The binder covers a mostly helical patch on a bacterial two-component system response regulator, where aliphatic side chains lie among charged and polar ones and short stretches of loop adjoin the helices.

The target sequence is: MLARILIVEDHPDSREILRIQIERLGYGVIEARSGEEAIEKALAQNPDLIIMDLRLPGINGIEATVVLKQSSNTSHIPVIAHSASREENCKAEALKAGMVEFLPKPTPPKVFAEVLQRHLGMSTEGQYRRAGGN

The binder is an antibody Fv with these starting sequences: VH: EVQLVESGGGVVQPGGSLRLSCVASGFTVSDNGMNWVRQAPGKGLEWVAFVLGGYNFKYYAESVRGRFTISRDDSKNTVFLQMDSLRPEDTAIYYCAKLVFVFPGLKLRLYFDHWGQGTLVTVSS VL: QSALTQPASVSGSPGQSITISCTGTTSDIGRDYGVSWYQQHPGKAPKAIIFDDSKRPSGISNRFSGSKFGNTASLTISGLQAEDEADYYCAAQPKLFTWLFGGGTKVTVL

Predicted structure:
């Protein structure tokens, strides 16, 4: 598998839908159902990116992100907020915690794909394909 | 080296207010979990309050909920405890403590790795 | 408040081993966030001596060891020395970012 994405979502149906969507984009998927599980799997499996629901049982998605930024093993992993959103306060808190993007529920599939590509560096545009660019 | 220096303790009457300060050096308060832990005379340790990261990452012991507020000034690397509606049972030495995050066996574990010297709060008439 | 239960005092002779118990419930020690232990000499701030049930912070003597079974944690001090005379507190987490201390144990070296 190319890039592996940790999806963090406590609702089984929502998690299944998100898993299928991410797999259709050509990514591997790691699943977590809580903020604590997200931390454990991020440490154990080294995902390339995390999609984090902000409302989770136990510690919430913002708290989980702050914890991930405390470890050198996981602090480099981009974290994308995924939320049904009370936009003003929630988005600001997510970004302050170190999340790199905020995606409301629902997010159009094309926008989702573009955001993932932006933060994964999966585009070959940065690869040496432009002979005149150097 | 890590240092924590508490201040702002003193004598106050019941129903009064005090604001404690904890100035940190050797690490960044905004990147860490910061706590207040108190010890009444001749008694044990009691955790009081916790703050981590951004806007809504605050937790309180039930004994102080609604009366105490933990906060930070990141520009001064300082943690505060605003204590309102003080009661005689709030009489204690108040310690500022730094939380450390460790990941033994891929599990998050937390403990208080550095403590200040404490500041005495006395609530009496 | 439901402090974790520790004996009020424990004593031992120099060179002996002593054990301090710390008993809680499924709502605190049983949450399995790890138990930590703190040593406090008179008039001083506490110092961490054990975390994650049995691990020692850097600089802590291997004479201090810890364990946990079910809802009971234990601290053992081997080769008891005069400087070990202090108060000892266990701590557990009812939630990830909240703490509950034991009532404390006074260790006396005879």
């Amino acid at each position: 598998m190319l890039a592996r994405i940790l999806i963090v979502e406590d609702h089984p149906d929502s998690r299944e839908i998100l898993r299928i969507q991410i797999e259709r984009l050509g990514y591997g998927v790691i699943e977590a159902r809580s903020g604590e599980e997200a931390i454990e799997k991020a440490l154990a499996q080294n995902p390339d990116l995390i999609i984090m629901d902000l409302r989770l049982p136990g510690i919430n998605g913002i708290e989980a992100t702050v914890v991930l930024k405390q470890s050198s093993n996981t602090s480099h992993i981009p974290v994308i907020a995924h939320s049904a959103s009370r936009e003003e306060n929630c988005k600001a808190e997510a970004l302050k915690a170190g999340m790199v993007e905020f995606l409301p529920k629902p997010t159009p599939p094309k926008v989702f794909a573009e955001v993932l590509q932006r933060h994964l560096g999966m585009s070959t545009e940065g690869q040496y394909r432009r002979a005149g660019g150097n | 080296e890590v240092q924590l220096v508490e201040s702002g303790g003193g004598v106050v009457q019941p129903g009064g207010s005090l604001r404690l300060s904890c100035v940190a050096s050797g690490f960044t308060v905004s990147d860490n979990g910061m706590n207040w832990v108190r010890q009444a005379p001749g008694k044990g340790l009691e955790w009081v309050a916790f703050v981590l990261g951004g806007y809504n990452f605050k937790y309180y012991a039930e004994s102080v909920r609604g009366r105490f507020t933990i906060s930070r000034d990141d520009s001064k690397n300082t943690v505060f405890l605003q204590m309102d509606s003080l009661r005689p049972e709030d009489t204690a030495i108040y310690y500022c403590a730094k939380l450390v995050f460790v990941f033994p066996g891929l599990k998050l574990r937390l403990y208080f790795d550095h403590w200040g010297q404490g500041t005495l709060v006395t609530v009496s008439s | 408040q439901s402090a974790l239960t520790q004996p009020a005092s424990v004593s031992g002779s120099p060179g002996q081993s002593i054990t301090i118990s710390c008993t809680g419930t499924t709502s605190d020690i049983g949450r399995d966030y790890g138990v930590s232990w703190y040593q406090q000499h008179p008039g001083k701030a506490p110092k961490a001596i054990i975390f994650d049930d049995s691990k020692r912070p850097s600089g802590i003597s291997n004479r201090f060891s810890g364990s946990k079974f079910g809802n009971t944690a234990s601290l053992t001090i081997s080769g008891l020395q005069a400087e070990d005379e202090a108060d000892y507190y266990c701590a557990a987490q009812p939630k990830l970012f909240t703490w509950l201390f034991g009532g404390g144990t006074k260790v006396t070296v005879l």

Heavy- and light-chain residues carry the prefixes H: and L:, target residues carry none, and numbering runs sequentially along each chain. All structures and outcomes here are computed predictions, untested by experiment. Each trial makes one swap in the working design, the best variant so far, and is judged against it.

The swap H:F103V, in CDR-H3, is predicted to impair binding, so the starting sequence remains the working design. Neither version can be placed reliably on the target, which leaves no contacts to explain the difference.

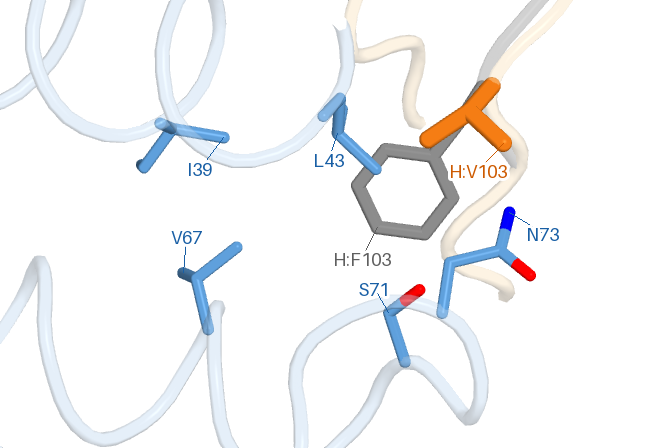
H:F103V, with the old side chain in gray, the new one in orange, and target residues including Leu43, Val67 and Ser71 in blue. Here and below, any dashes link polar atoms that lie close in one sampled model; the description keeps to bonds found in a majority of the models.

In CDR-H2, H:G53P is predicted to boost binding greatly and enters the working design. The previously uncertain complex now has a defined arrangement, with H:Pro53 resting against Gln70. Proline restricts a backbone that glycine leaves flexible, so it may hold the loop in a shape that suits the target.

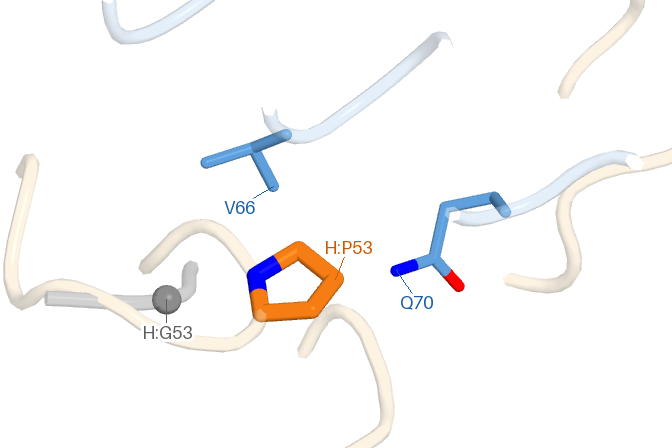
H:G53P beside target Val66 and Gln70.

Further along that loop, H:F57I leaves predicted binding about the same and is not kept. H:Phe57 lies against Ile62 and Glu63, whereas isoleucine retains only Ile62. H:Tyr55 now also reaches Ile62, perhaps offsetting the loss.

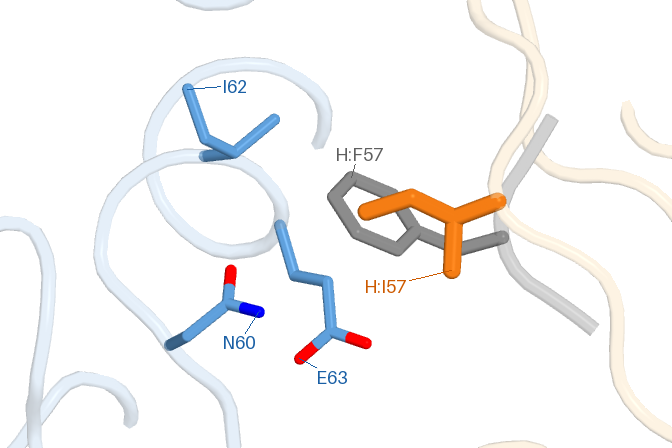
H:F57I with target Asn60, Ile62 and Glu63.

H:F103I is predicted to diminish binding sharply. In the working design, the ring of H:Phe103 sits against Leu43, Gln70 and Ser71; with isoleucine, the antibody has no reliable placement. A smaller, β-branched side chain probably cannot replace that broad, flat surface, and phenylalanine stays.

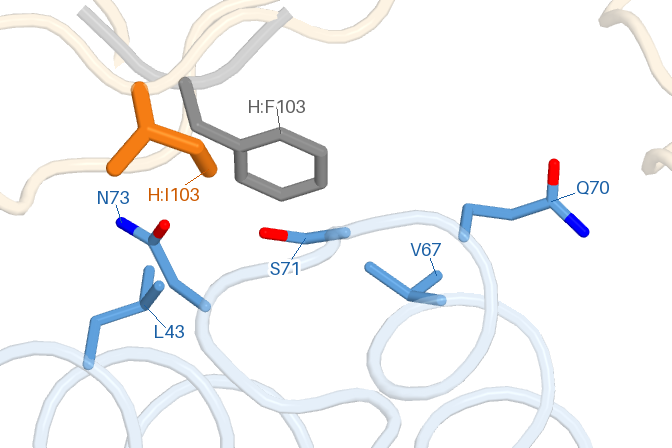
H:F103I among target Leu43, Val67, Gln70 and Ser71.

The CDR-L1 swap L:Y33R makes little difference to predicted binding and is set aside. L:Tyr33 only grazes Glu36, while arginine forms a salt bridge with it. The cost of drawing both charges away from water may cancel their attraction.

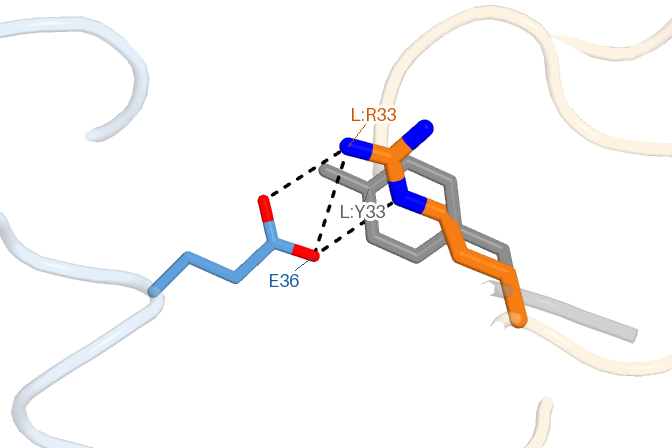
L:Y33R next to target Glu36.

With L:F97E, in CDR-L3, binding is predicted to be severely impaired, and the swap is dropped. L:Phe97 makes a hydrophobic contact with Ile59, but the glutamate variant has no dependable position on the target. A carboxylate is probably ill suited to this nonpolar spot.

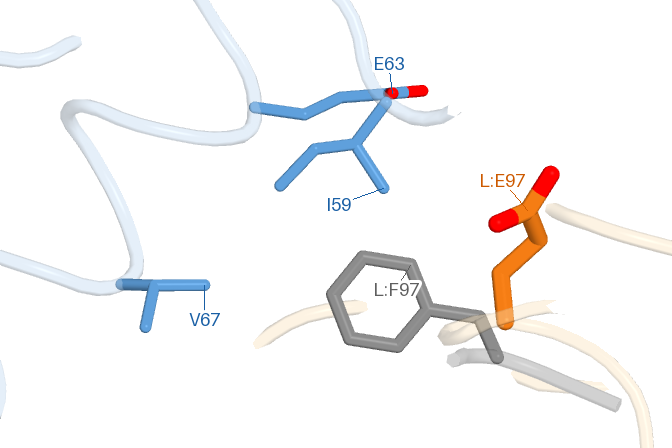
L:F97E with target Ile59, Glu63 and Val67.

Back in CDR-H3, H:F101Y is predicted to diminish binding greatly and is discarded. H:Phe101 leans on Gln70, and adding a hydroxyl to its ring leaves the whole arrangement uncertain. The hydroxyl may lack room or a partner, though no reliable contacts confirm this.

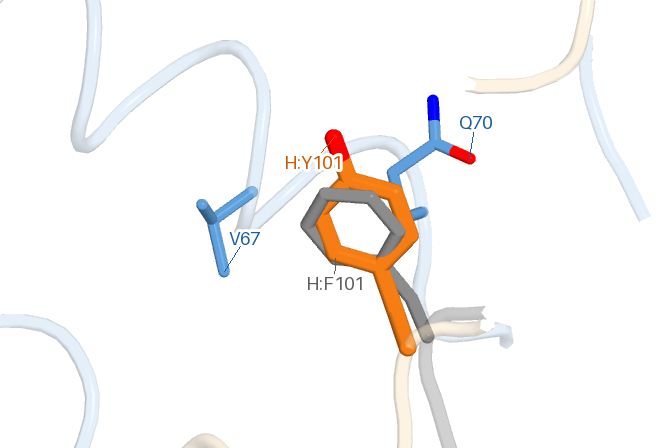
H:F101Y near target Val67 and Gln70.

H:Y55V, in CDR-H2, is predicted to improve binding greatly and is carried forward. H:Tyr55 hydrogen-bonds to Glu93 and lies against Glu93 and Lys96; valine instead nestles among Val66, Lys96 and Ala97. Backbone hydrogen bonds appear between H:Asp31 and Gln70 and between H:Asn56 and Glu93, and H:Phe57 reaches Glu93, although L:Phe97 loses Ile59. The compact side chain seems to fit this largely nonpolar recess and let its neighbours settle closer.

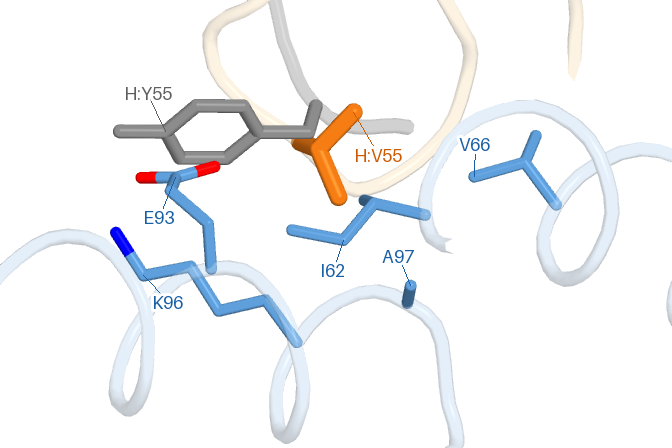
H:Y55V among target Val66, Glu93, Lys96 and Ala97.

The trial of H:F103L yields a large predicted impairment of binding, so the working design stands. H:Phe103 now spans Leu43, Val67, Gln70 and Ser71, of which leucine keeps only Leu43 and Ser71. Hydrophobicity apparently does not suffice without the ring's reach.

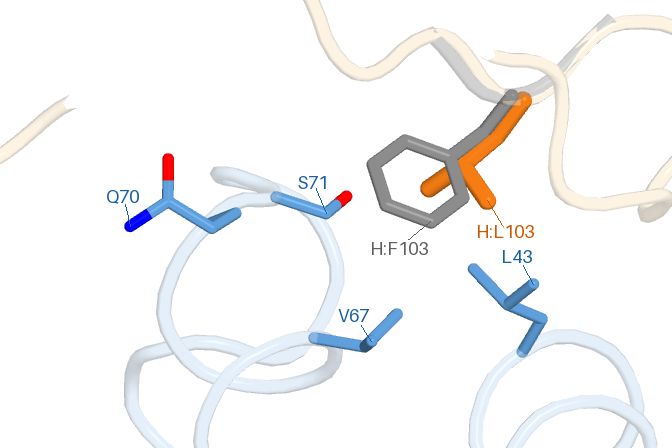
H:F103L with target Leu43, Val67, Gln70 and Ser71.

H:F57S is predicted to boost binding and joins the working design. Where phenylalanine touches Ile62, Glu63 and Glu93, serine engages only Glu63, but with a hydrogen bond. H:Tyr59 also settles against Glu63, and L:Phe97 regains Ile59. In exchange, H:Asp31 and H:Pro53 lose their contacts with Gln70, and H:Leu106 leaves Ala44. Since isoleucine brought no gain earlier, the benefit plausibly comes from offering the carboxylate a small polar partner.

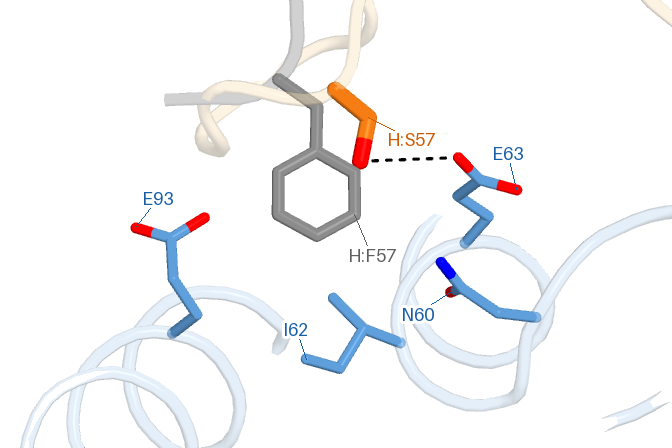
H:F57S beside target Ile62, Glu63 and Glu93.

The swap H:F101T is predicted to impair binding and is not retained. Threonine keeps the contact with Gln70 and adds a hydrogen bond to it, while H:Leu108 gains Ile39. The contacts alone do not explain the loss, but the ring's larger surface may be worth more than these additions.

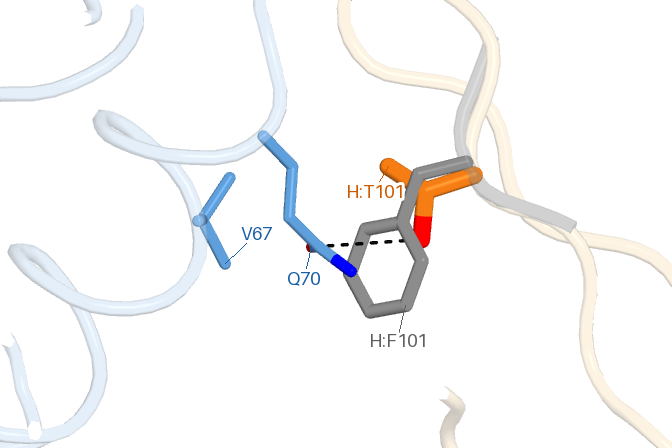
H:F101T near target Val67 and Gln70.

Predicted binding holds steady with H:L52F, in CDR-H2, and leucine stays. Both side chains rest on Glu63 and Val66, so the larger ring seems tolerated without adding anything. A new contact between H:Leu106 and Asn73 brings no evident advantage.

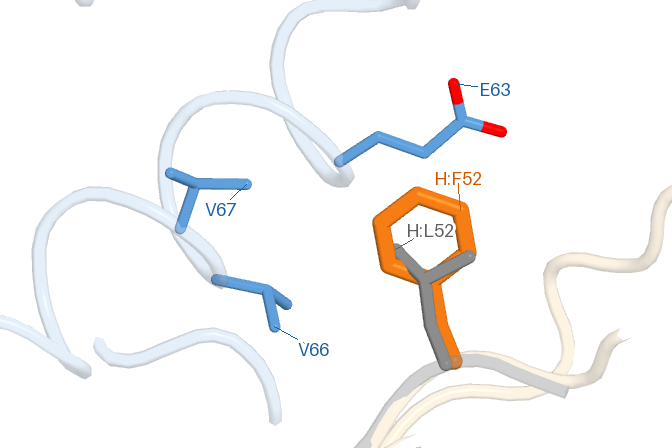
H:L52F with target Glu63, Val66 and Val67.

Tried with H:Ser57 in place, H:F103L is predicted to diminish binding steeply and is rejected. Leucine keeps Leu43 and Ser71 and picks up Asn73, but again gives up Val67 and Gln70. New contacts of H:Phe101 with Val67, H:Leu108 with Ile39 and L:Leu96 with Glu36 fail to compensate, suggesting that scattered contacts cannot replace a well-seated ring.

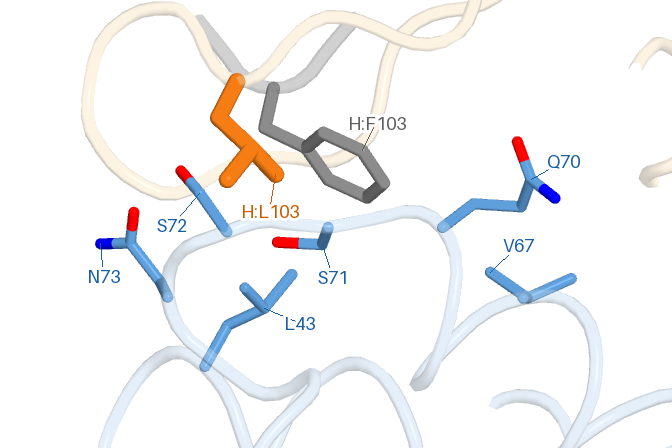
H:F103L among target Leu43, Val67, Gln70, Ser71 and Asn73.

H:L106G, in CDR-H3, has no appreciable effect on predicted binding and is not adopted. Leucine merely brushes Leu43 and Asn73, and glycine still skims Leu43, so this side chain appears to contribute little.

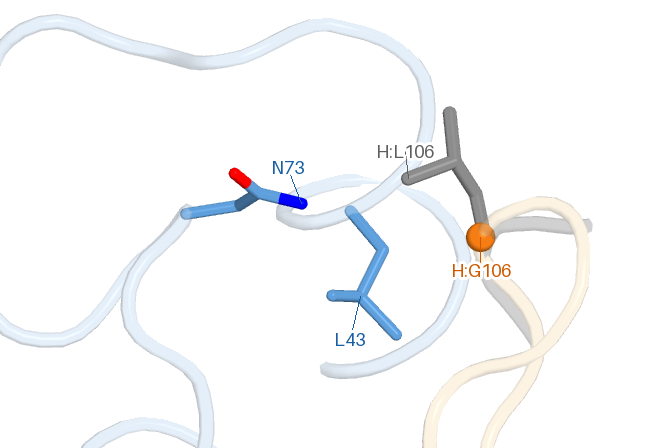
H:L106G beside target Leu43 and Asn73.

On the present working design, L:Y33R leaves predicted binding essentially unchanged, and tyrosine remains. A salt bridge again replaces the glancing contact with Glu36, which L:Leu96 now also touches. Pairing with this glutamate seems to offer little in either background.

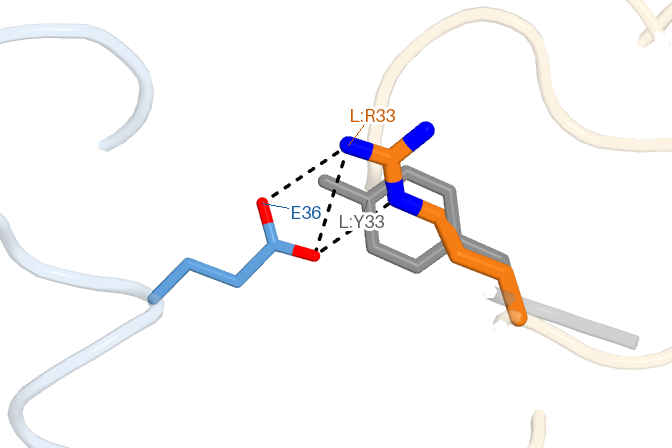
L:Y33R with target Glu36.

Repeated alongside H:Val55 and H:Ser57, H:F101Y is predicted to impair binding and is left out. This time the complex stays defined, with tyrosine lying on Gln70 as phenylalanine does. L:Leu96 gains Glu36, but H:Phe103 loses Val67, so the hydroxyl may act by disturbing the nearby ring.

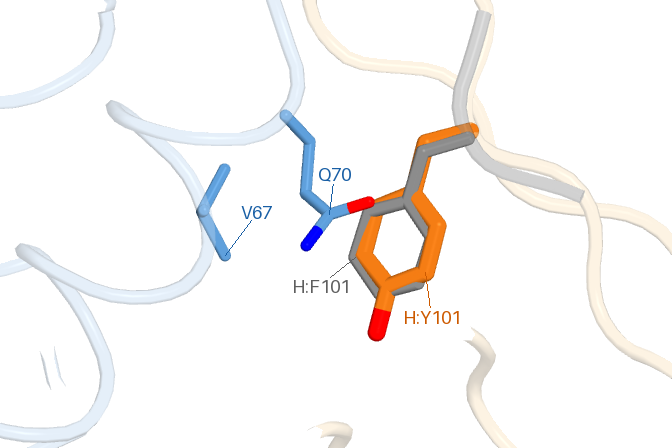
H:F101Y beside target Val67 and Gln70.

The CDR-H2 swap H:G54A is predicted to be roughly neutral, and glycine is retained. Either residue makes only marginal contact with Lys96, so the added methyl group apparently finds little to engage.

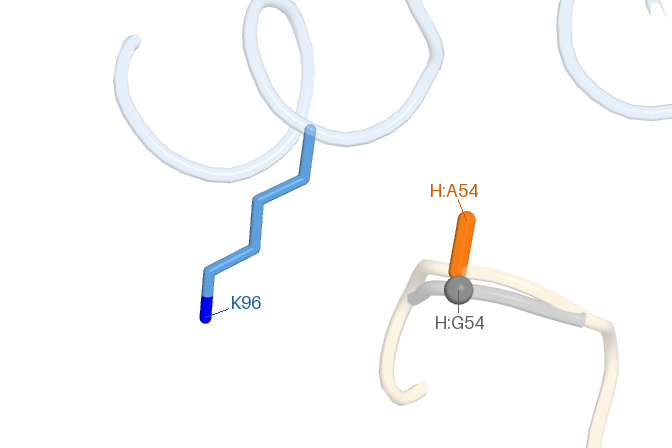
H:G54A next to target Lys96.

The best design of the series carries H:G53P/Y55V/F57S, which together are predicted to improve binding greatly over the start and give a confidently modelled interface. Its sequences are: VH: EVQLVESGGGVVQPGGSLRLSCVASGFTVSDNGMNWVRQAPGKGLEWVAFVLPGVNSKYYAESVRGRFTISRDDSKNTVFLQMDSLRPEDTAIYYCAKLVFVFPGLKLRLYFDHWGQGTLVTVSS VL: QSALTQPASVSGSPGQSITISCTGTTSDIGRDYGVSWYQQHPGKAPKAIIFDDSKRPSGISNRFSGSKFGNTASLTISGLQAEDEADYYCAAQPKLFTWLFGGGTKVTVL

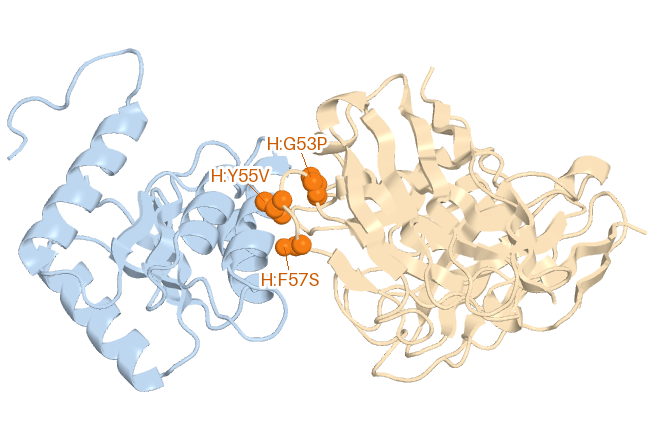
The whole final complex, with the target in pale blue, the binder in pale orange and the side chains that differ from the start as orange spheres.

Against this target, the predictions favor aromatic packing from CDR-H3 and a compact CDR-H2. H:Phe103 spans Leu43, Val67, Gln70 and Ser71, while H:Phe101 covers Gln70, and both positions prefer phenylalanine to every alternative tried. In CDR-H2, the preferred residues are a rigid H:Pro53 against Val66, a small hydrophobic H:Val55 among Ile62, Val66, Lys96 and Ala97, and a small polar H:Ser57 that joins H:Tyr59 in hydrogen-bonding to Glu63. Leucine and phenylalanine serve about equally at H:52. Nonpolar contacts complete the interface, with L:Leu96 and L:Phe97 on Ile59, and L:Phe97 and H:Leu108 on Val67.

The predictions disfavor aliphatic replacements at H:103, tyrosine or threonine at H:101, and a negative charge at L:97. They are largely indifferent to the swaps tried at the marginal positions H:54, H:106 and L:33, where even a salt bridge to Glu36 brings no clear gain.